# Side-chain edits in a minibinder against a Burkholderia S33 protein

The target is a serine aminopeptidase S33 domain-containing protein from Burkholderia. Its site is a helical, largely hydrophobic surface that also carries several arginines.

Target sequence: MAITVETLQFAARDGRPLTGSLHIPPVSNRRAVLINSALGTPRPRYDAFARFLAEAGFSVLSYDNRGIGGSRTSVGDADRVRLRQWGEADLPAALDCLAARLPEARQFAVGHATGGRLLGLAPNLGQLSGIVTIAAGTAYRGDARGLAGIRLALAGYVTVPLAGRLLSRVPGRLLLGAEADVPAGIARDWARGCRQAGGDLDAAGSASRAGFEAYRGPLLAYAIEDDPLAPSAAVSALHRQFIHAEVESRWIAPHPGHAPIGQAGYFREDNRGLWPSLAGWLAAC

Starting minibinder, 64 residues: MRKFPGMSAEELFEAIIRRVKEIYPDEPGLVEFVRDGLEEAKNIYGPDEYIEFLDEALDFFLGL

Backbone model:
């Protein structure tokens, strides 16, 4: 029996159409996982990881935030999309979509980098039975190590604001880890976070931090040893904001003789040896 | 490791501005936009970090 992969569309909370992929196991373990993507990372990046989880019985939803991959519109999202919409409108709708498709399953999320930060914006985060974050730090230049902090400052103060002024979409290479280009509004919000702690998630009113306060369950935070953008201090700083969560931290190091992991590498197929530990944690919740 | 180790902070700054003027010769507003960003960054660093910041910035703009 084989894993079924279904392409689906659902509406964000403000009506914006989004595209996702649901990996359905032949025999369910009654656990459903939402993958919340890193900045500018189209959902196919997570396909190998989603298949691995589905082989273990998890149902897995991945999706593209507005303005990314299959969630781009023909007119262009570039000038009007904001990072807050990803966390307050797209993510909550993706969680609801997964819950509606699998009402008998316990719900989980895996947040990658910025996708881990954005969990803090979702007002329905309290419905989850467990959260895992991978390489999710504050993204603030002052919390990064060494040259990475300087490169975040250059991006935040100079190059991303300049690119956002000149281009409707900012190339991902200027965003220090984004795989694809992103709408200029997203890039400007991200740049604000590089300049000041919480600036990318800074919003009018306290409701913008609803997920940080709503979630009370177990949370596994993976810090990646060779990720200078999200070192242990930056991961710690982010996860202190989940004031009610039961946070467990784990450190992942590259194996000797293997390629670096970095901020993006956890989900590469040649790093699949790291995935059983995460799946076991989800299964034990 | 710095890419331009013989240059002072002042020399790096002026080289960046000169390069931006070359790239955008009819856009004095963009030149000032970049200058403002470089000066904002100066307020958050000590001298050694600021030189590293300017070194990275010059390398970026020379690659354009």
């Amino acid at each position: 029996m084989a894993i079924t992969v279904e392409t689906l569309q659902f509406a964000a909370r403000d009506g914006r159409p989004l595209t996702g992929s649901l990996h359905i196991p032949p025999v369910s373990n009654r656990r459903a996982v939402l993958i919340n993507s890193a900045l500018g990372t189209p959902r196919p990046r997570y396909d190998a990881f989603a298949r691995f989880l589905a082989e273990a019985g998890f149902s897995v939803l991945s999706y593209d935030n507005r303005g990314i991959g299959g969630s781009r519109t023909s007119v262009g999202d570039a000038d009007r999309v904001r990072l807050r919409q990803w966390g307050e409108a797209d993510l909550p709708a993706a969680l609801d979509c997964l819950a509606a498709r699998l009402p008998e399953a316990r719900q989980f999320a895996v947040g990658h980098a910025t996708g881990g930060r954005l969990l803090g914006l979702a007002p329905n985060l309290g419905q989850l039975s467990g959260i895992v974050t991978i390489a999710a730090g504050t993204a603030y230049r002052g919390d990064a190590r060494g040259l990475a902090g300087i490169r975040l400052a250059l991006a935040g103060y100079v190059t991303v604001p300049l690119a956002g002024r000149l281009l409707s979409r900012v190339p991902g290479r200027l965003l220090l880890g984004a795989e694809a280009d992103v709408p200029a509004g997203i890039a400007r919000d991200w740049a604000r976070g590089c300049r000041q702690a919480g600036g990318d998630l800074d919003a009018a009113g306290s409701a913008s931090r609803a997920g940080f306060e709503a979630y009370r369950g177990p949370l596994l935070a993976y810090a990646i040893e060779d990720d200078p953008l999200a070192p242990s201090a930056a991961v710690s700083a982010l996860h202190r904001q989940f004031i009610h969560a039961e946070v467990e931290s784990r450190w992942i190091a590259p194996h000797p003789g293997h390629a670096p992991i970095g901020q993006a590498g956890y989900f590469r197929e040649d790093n699949r040896g790291l995935w059983p530990s995460l799946a076991g944690w989800l299964a034990a919740c | 490791m710095r890419k331009f180790p013989g240059m002072s902070a002042e020399e790096l700054f002026e080289a960046i501005i000169r390069r931006v003027k070359e790239i955008y010769p009819d856009e004095p507003g963009l030149v000032e936009f970049v200058r403002d960003g470089l000066e904002e960054a100066k307020n958050i660093y000590g001298p050694d970090e600021y030189i590293e910041f300017l070194d990275e910035a010059l390398d970026f703009f020379l690659g354009l």

All structures and effects described here come from a predictive model and may not reflect real binding.

Each design is compared with the parent, the best design so far. Residues numbered up to 64 are the binder's, and those with higher numbers are the target's.

## 1. L30F

Binder L30, in helix 2, rests against target R165 and L166. Is the L30F design predicted to bind less or more avidly than the parent?

Result: Far less avidly. The model cannot place the binder reliably, perhaps because a rigid ring does not fit where leucine does.

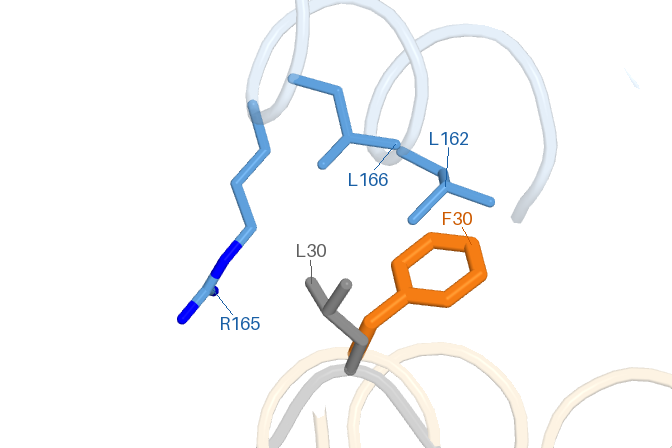
L30F overlaid on the parent's pose, with the old side chain gray, the new one orange, and target L162, R165 and L166 blue. Only one of the repeated predictions is pictured each time, with dashes for its possible hydrogen bonds; the text goes by what most predictions agree on, which may be fewer bonds.

## 2. A57W

Binder A57, in helix 3, touches target L154. Would A57W help or hurt the predicted interaction?

Result: It hurts greatly, and no dependable binding arrangement emerges. Tryptophan probably needs more room than this position offers.

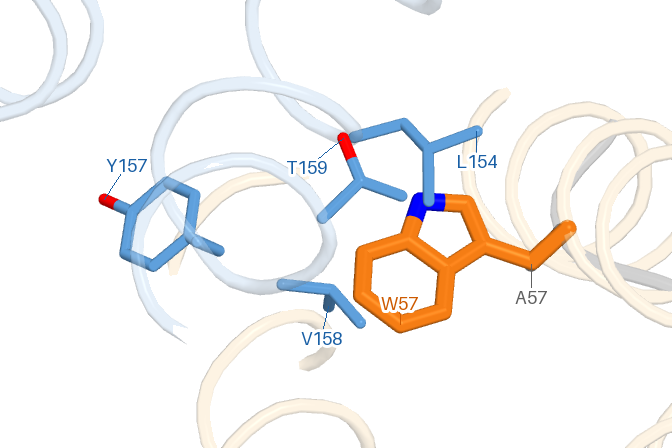
A57W overlaid on the parent's pose, with target L154, Y157, V158 and T159.

## 3. I44D

Binder I44, in helix 2, lies against target R141 and Y157. What is the likely effect of I44D?

Result: A large predicted gain in binding, and this design becomes the parent. D44 still touches Y157, now hydrogen-bonds to it, and makes a backbone hydrogen bond with R141. Elsewhere, binder E40 forms a salt bridge with R195, Y45 reaches R141, and F53 trades I150 for Y157. A small polar side chain seems to suit these neighbours, whose hydrogen-bonding groups isoleucine's side chain cannot engage.

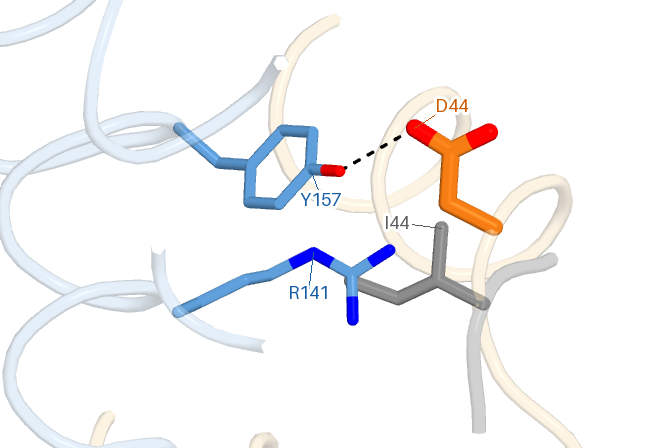
I44D with target R141 and Y157.

## 4. A41M

In the new parent, A41 of helix 2 touches target Y157. How does A41M affect affinity?

Result: Predicted affinity decreases sharply. M41 keeps the Y157 contact, binder Y45 hydrogen-bonds to R141 and F53 reaches V158, but D44 loses its backbone bond with R141. The longer side chain may shift the end of helix 2.

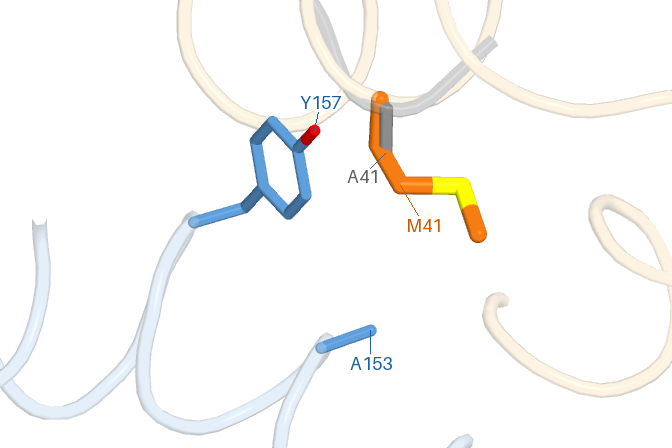
A41M with target A153 and Y157.

## 5. E52D

Binder E52, in helix 3, leans on target I150. Does E52D leave the target bound more firmly?

Result: No, about as firmly in the model, so the parent stays. D52 still touches I150, suggesting that the length of an acidic side chain matters little here.

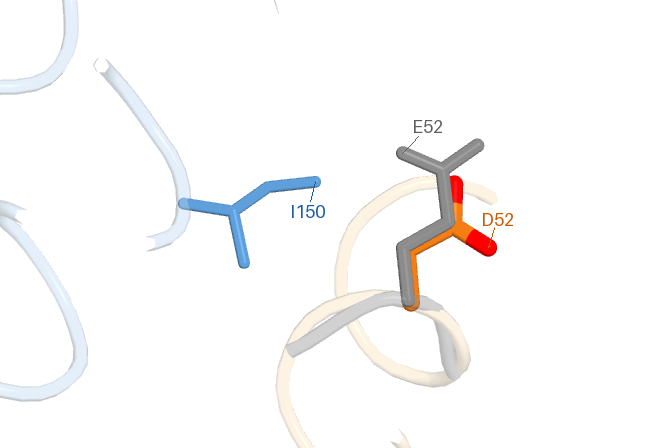
E52D with target I150.

## 6. A41L

Binder A41 meets target Y157 with only a methyl group for a side chain. Is the A41L design expected to bind less or more avidly than the parent?

Result: Far less avidly, with no trustworthy model of the complex. As with methionine, crowding beside Y157 is a plausible cause.

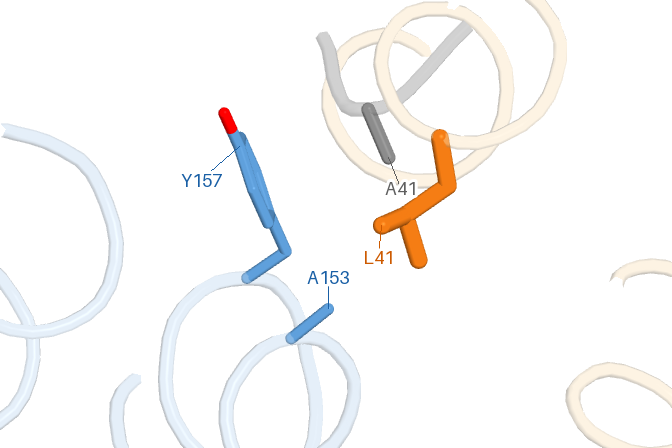
A41L with target A153 and Y157.

## 7. F33W

Binder F33, in helix 2, covers target P161, L162 and R165. Would F33W help or hurt the modelled interaction?

Result: It hurts greatly. W33 keeps P161 and R165 but leaves L162, which binder L30 picks up, and E56 loses L147. The larger ring may nudge the binder out of position.

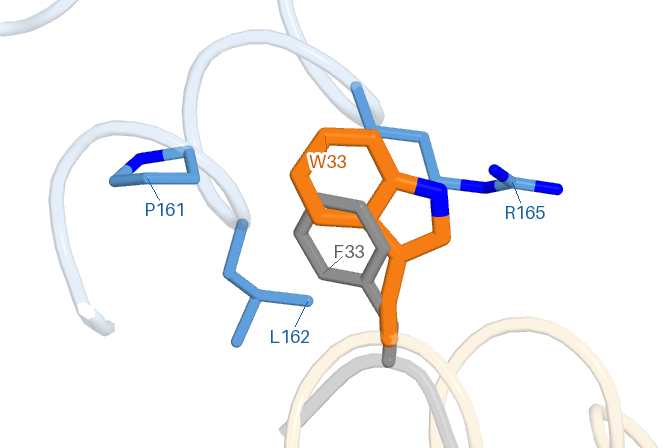
F33W with target P161, L162 and R165.

## 8. L30W

Binder L30 sits against target R165 and L166. What is the likely effect of L30W?

Result: A large predicted loss in binding. W30 touches L162 and L166 but not R165. Binder Y24 loses L166, V34 loses L162 and F53 loses Y157. Together with L30F, this suggests that aromatic bulk here disrupts the surrounding fit.

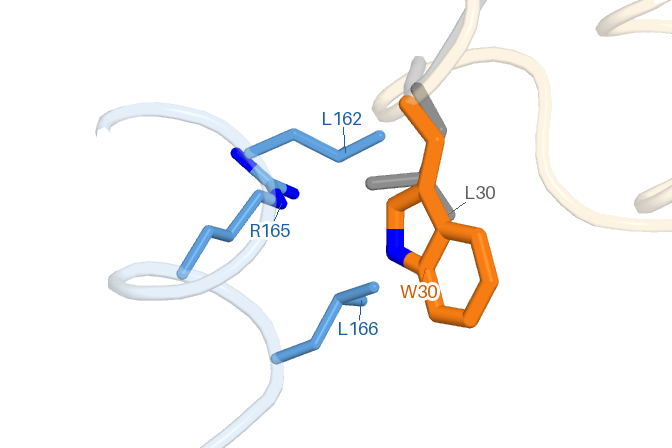
L30W with target L162, R165 and L166.

## 9. K3R

Binder K3, in a loop, lies near target R151, another positive charge. How does K3R affect affinity?

Result: There is no discernible effect on predicted affinity, and the edit is not kept. R3 makes no consistent target contact, and binder E56 loses L147. The swap preserves the charge at what seems a peripheral position.

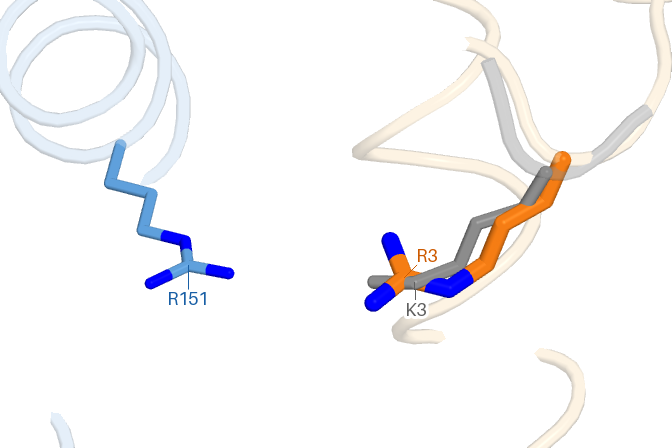
K3R with target R151.

## 10. A41W

Binder A41 lies against target Y157. Does A41W leave the target bound more firmly?

Result: No, far less firmly by prediction, and the binder's placement becomes uncertain. Flexible, branched and aromatic replacements all fare poorly, which points to a shortage of space.

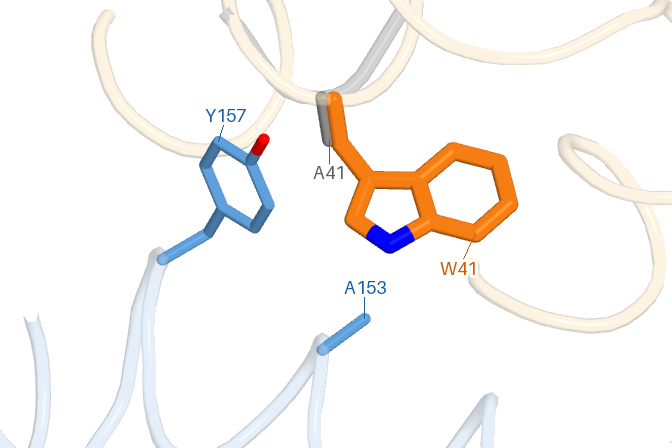
A41W with target A153 and Y157.

## 11. E52L

Binder E52 sets an acidic side chain against target I150. Is the E52L design predicted to bind less or more avidly than the parent?

Result: More avidly, so the parent now carries I44D+E52L. L52 touches the same I150, so the contacts alone do not explain the gain. Leucine probably makes a better partner for a nonpolar isoleucine than either glutamate or aspartate does.

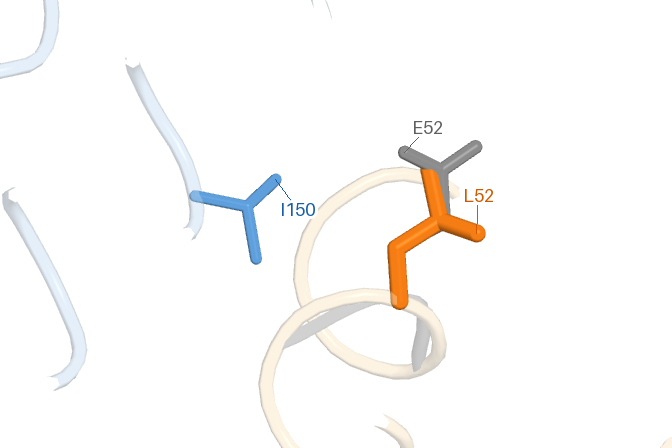
E52L with target I150.

## 12. E49F

Binder E49, in helix 3, only grazes target I150. Would E49F help or hurt the predicted interaction?

Result: It hurts greatly, although F49 contacts R141, I150 and A153. Binder Y45 leaves I150, touches Y157 and hydrogen-bonds to R141, while D44 loses its backbone bond with R141. The added packing apparently comes at the cost of a better arrangement nearby.

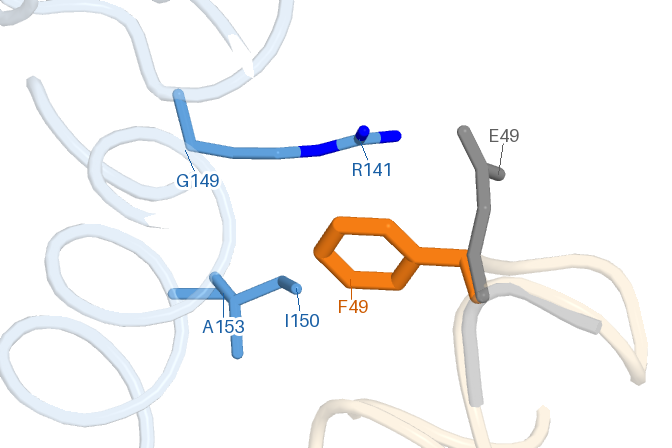
E49F with target R141, G149, I150 and A153.

## 13. F53L

Binder F53, in helix 3, nestles against target A153, L154 and Y157. What is the likely effect of F53L?

Result: A predicted loss in binding. L53 retains A153 and L154 but not Y157. Binder L30 gains L162 and L38 gains V158, yet D44 again loses its backbone bond with R141. The ring's reach may help to seat the binder.

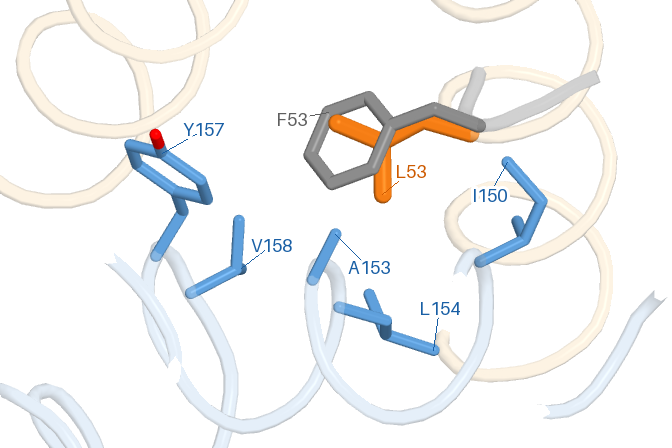
F53L with target I150, A153, L154, Y157 and V158.

## 14. E49D

Binder E49 makes only glancing contact with target I150. How does E49D affect affinity?

Result: Computed affinity shows no discernible change, and the parent stays. D49 likewise just brushes I150, so shortening the acid probably disturbs little.

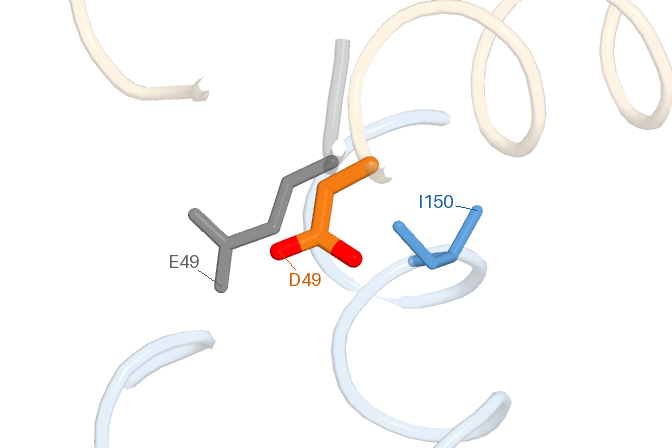
E49D with target I150.

## 15. F33Q

The ring of binder F33 meets target P161, L162 and R165. Does F33Q leave the target bound more firmly?

Result: No, about as firmly in the model, so F33 remains. Q33 keeps P161 and R165 but loses L162, while binder L30 gains L162, V34 gains V158 and F53 gains I150. An aromatic ring appears dispensable. Since glutamine and tryptophan both give up L162, bulk is the likelier problem with F33W.

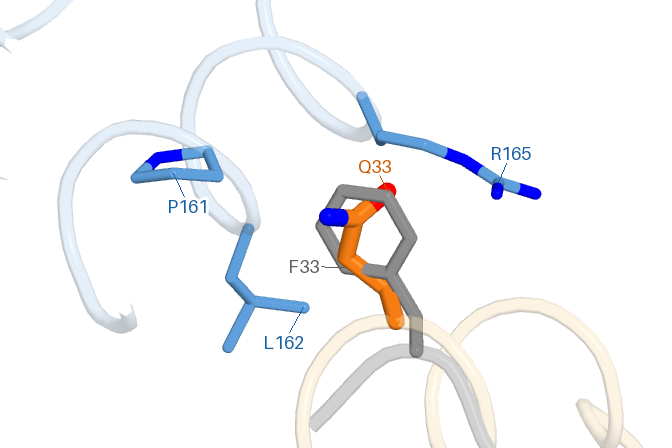
F33Q with target P161, L162 and R165.

## 16. Y45L

Binder Y45, in the loop between helices 2 and 3, touches target R141, I150 and A153. Is the Y45L design expected to bind less or more avidly than the parent?

Result: More avidly, and the edit is kept. L45 retains R141 and exchanges I150 and A153 for Y157. Binder E49 now settles against I150, and F53 reaches V158. The smaller side chain may let helix 3 sit closer to the target.

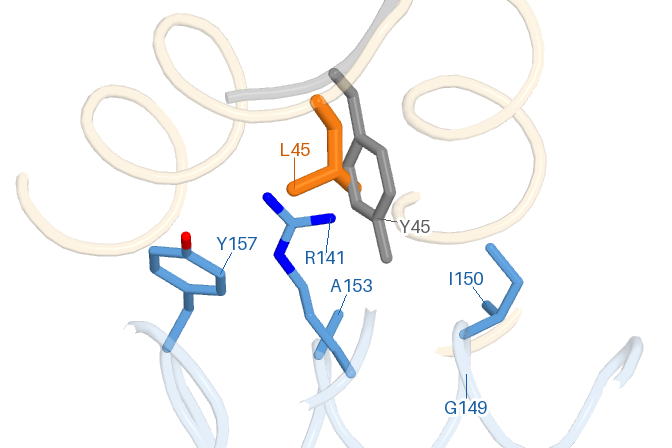
Y45L with target R141, G149, I150, A153 and Y157.

## The best design

The best design is I44D+E52L+Y45L. It is predicted to bind far better than the starting minibinder, and its interface is modelled with confidence.

Final sequence: MRKFPGMSAEELFEAIIRRVKEIYPDEPGLVEFVRDGLEEAKNDLGPDEYILFLDEALDFFLGL

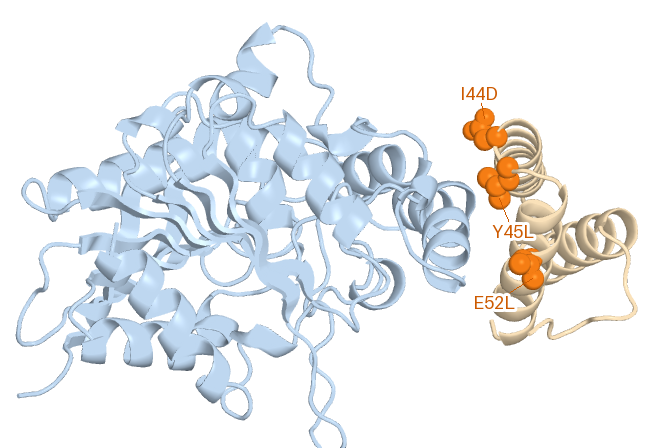
The final complex, with the target pale blue, the binder pale orange and the side chains of I44D+E52L+Y45L as orange spheres.

## What this target wants from a binder

The predictions favor a hydrophobic face with a few well-placed polar groups. On helix 3, F53 covers target A153, L154, Y157 and V158 and does better than leucine, while position 52 prefers leucine to an acid against I150. Binder L30 meets R165 and L166 and does better than the aromatics tried. Y24, V34, F60 and F61 extend the face, though no edit tests them.

Around target R141 and Y157, the predictions favor hydrogen-bonding aspartate at 44, leucine at 45 and a small alanine at 41. Binder E40 adds a salt bridge to R195. Position 33 accepts phenylalanine or glutamine, 49 either acid, and 3 lysine or arginine.

The models argue against added bulk at binder positions 30, 33, 41, 49 and 57, even where it adds contacts. They also favor preserving the backbone hydrogen bond between D44 and target R141, whose loss accompanies weaker predicted binding each time it is seen.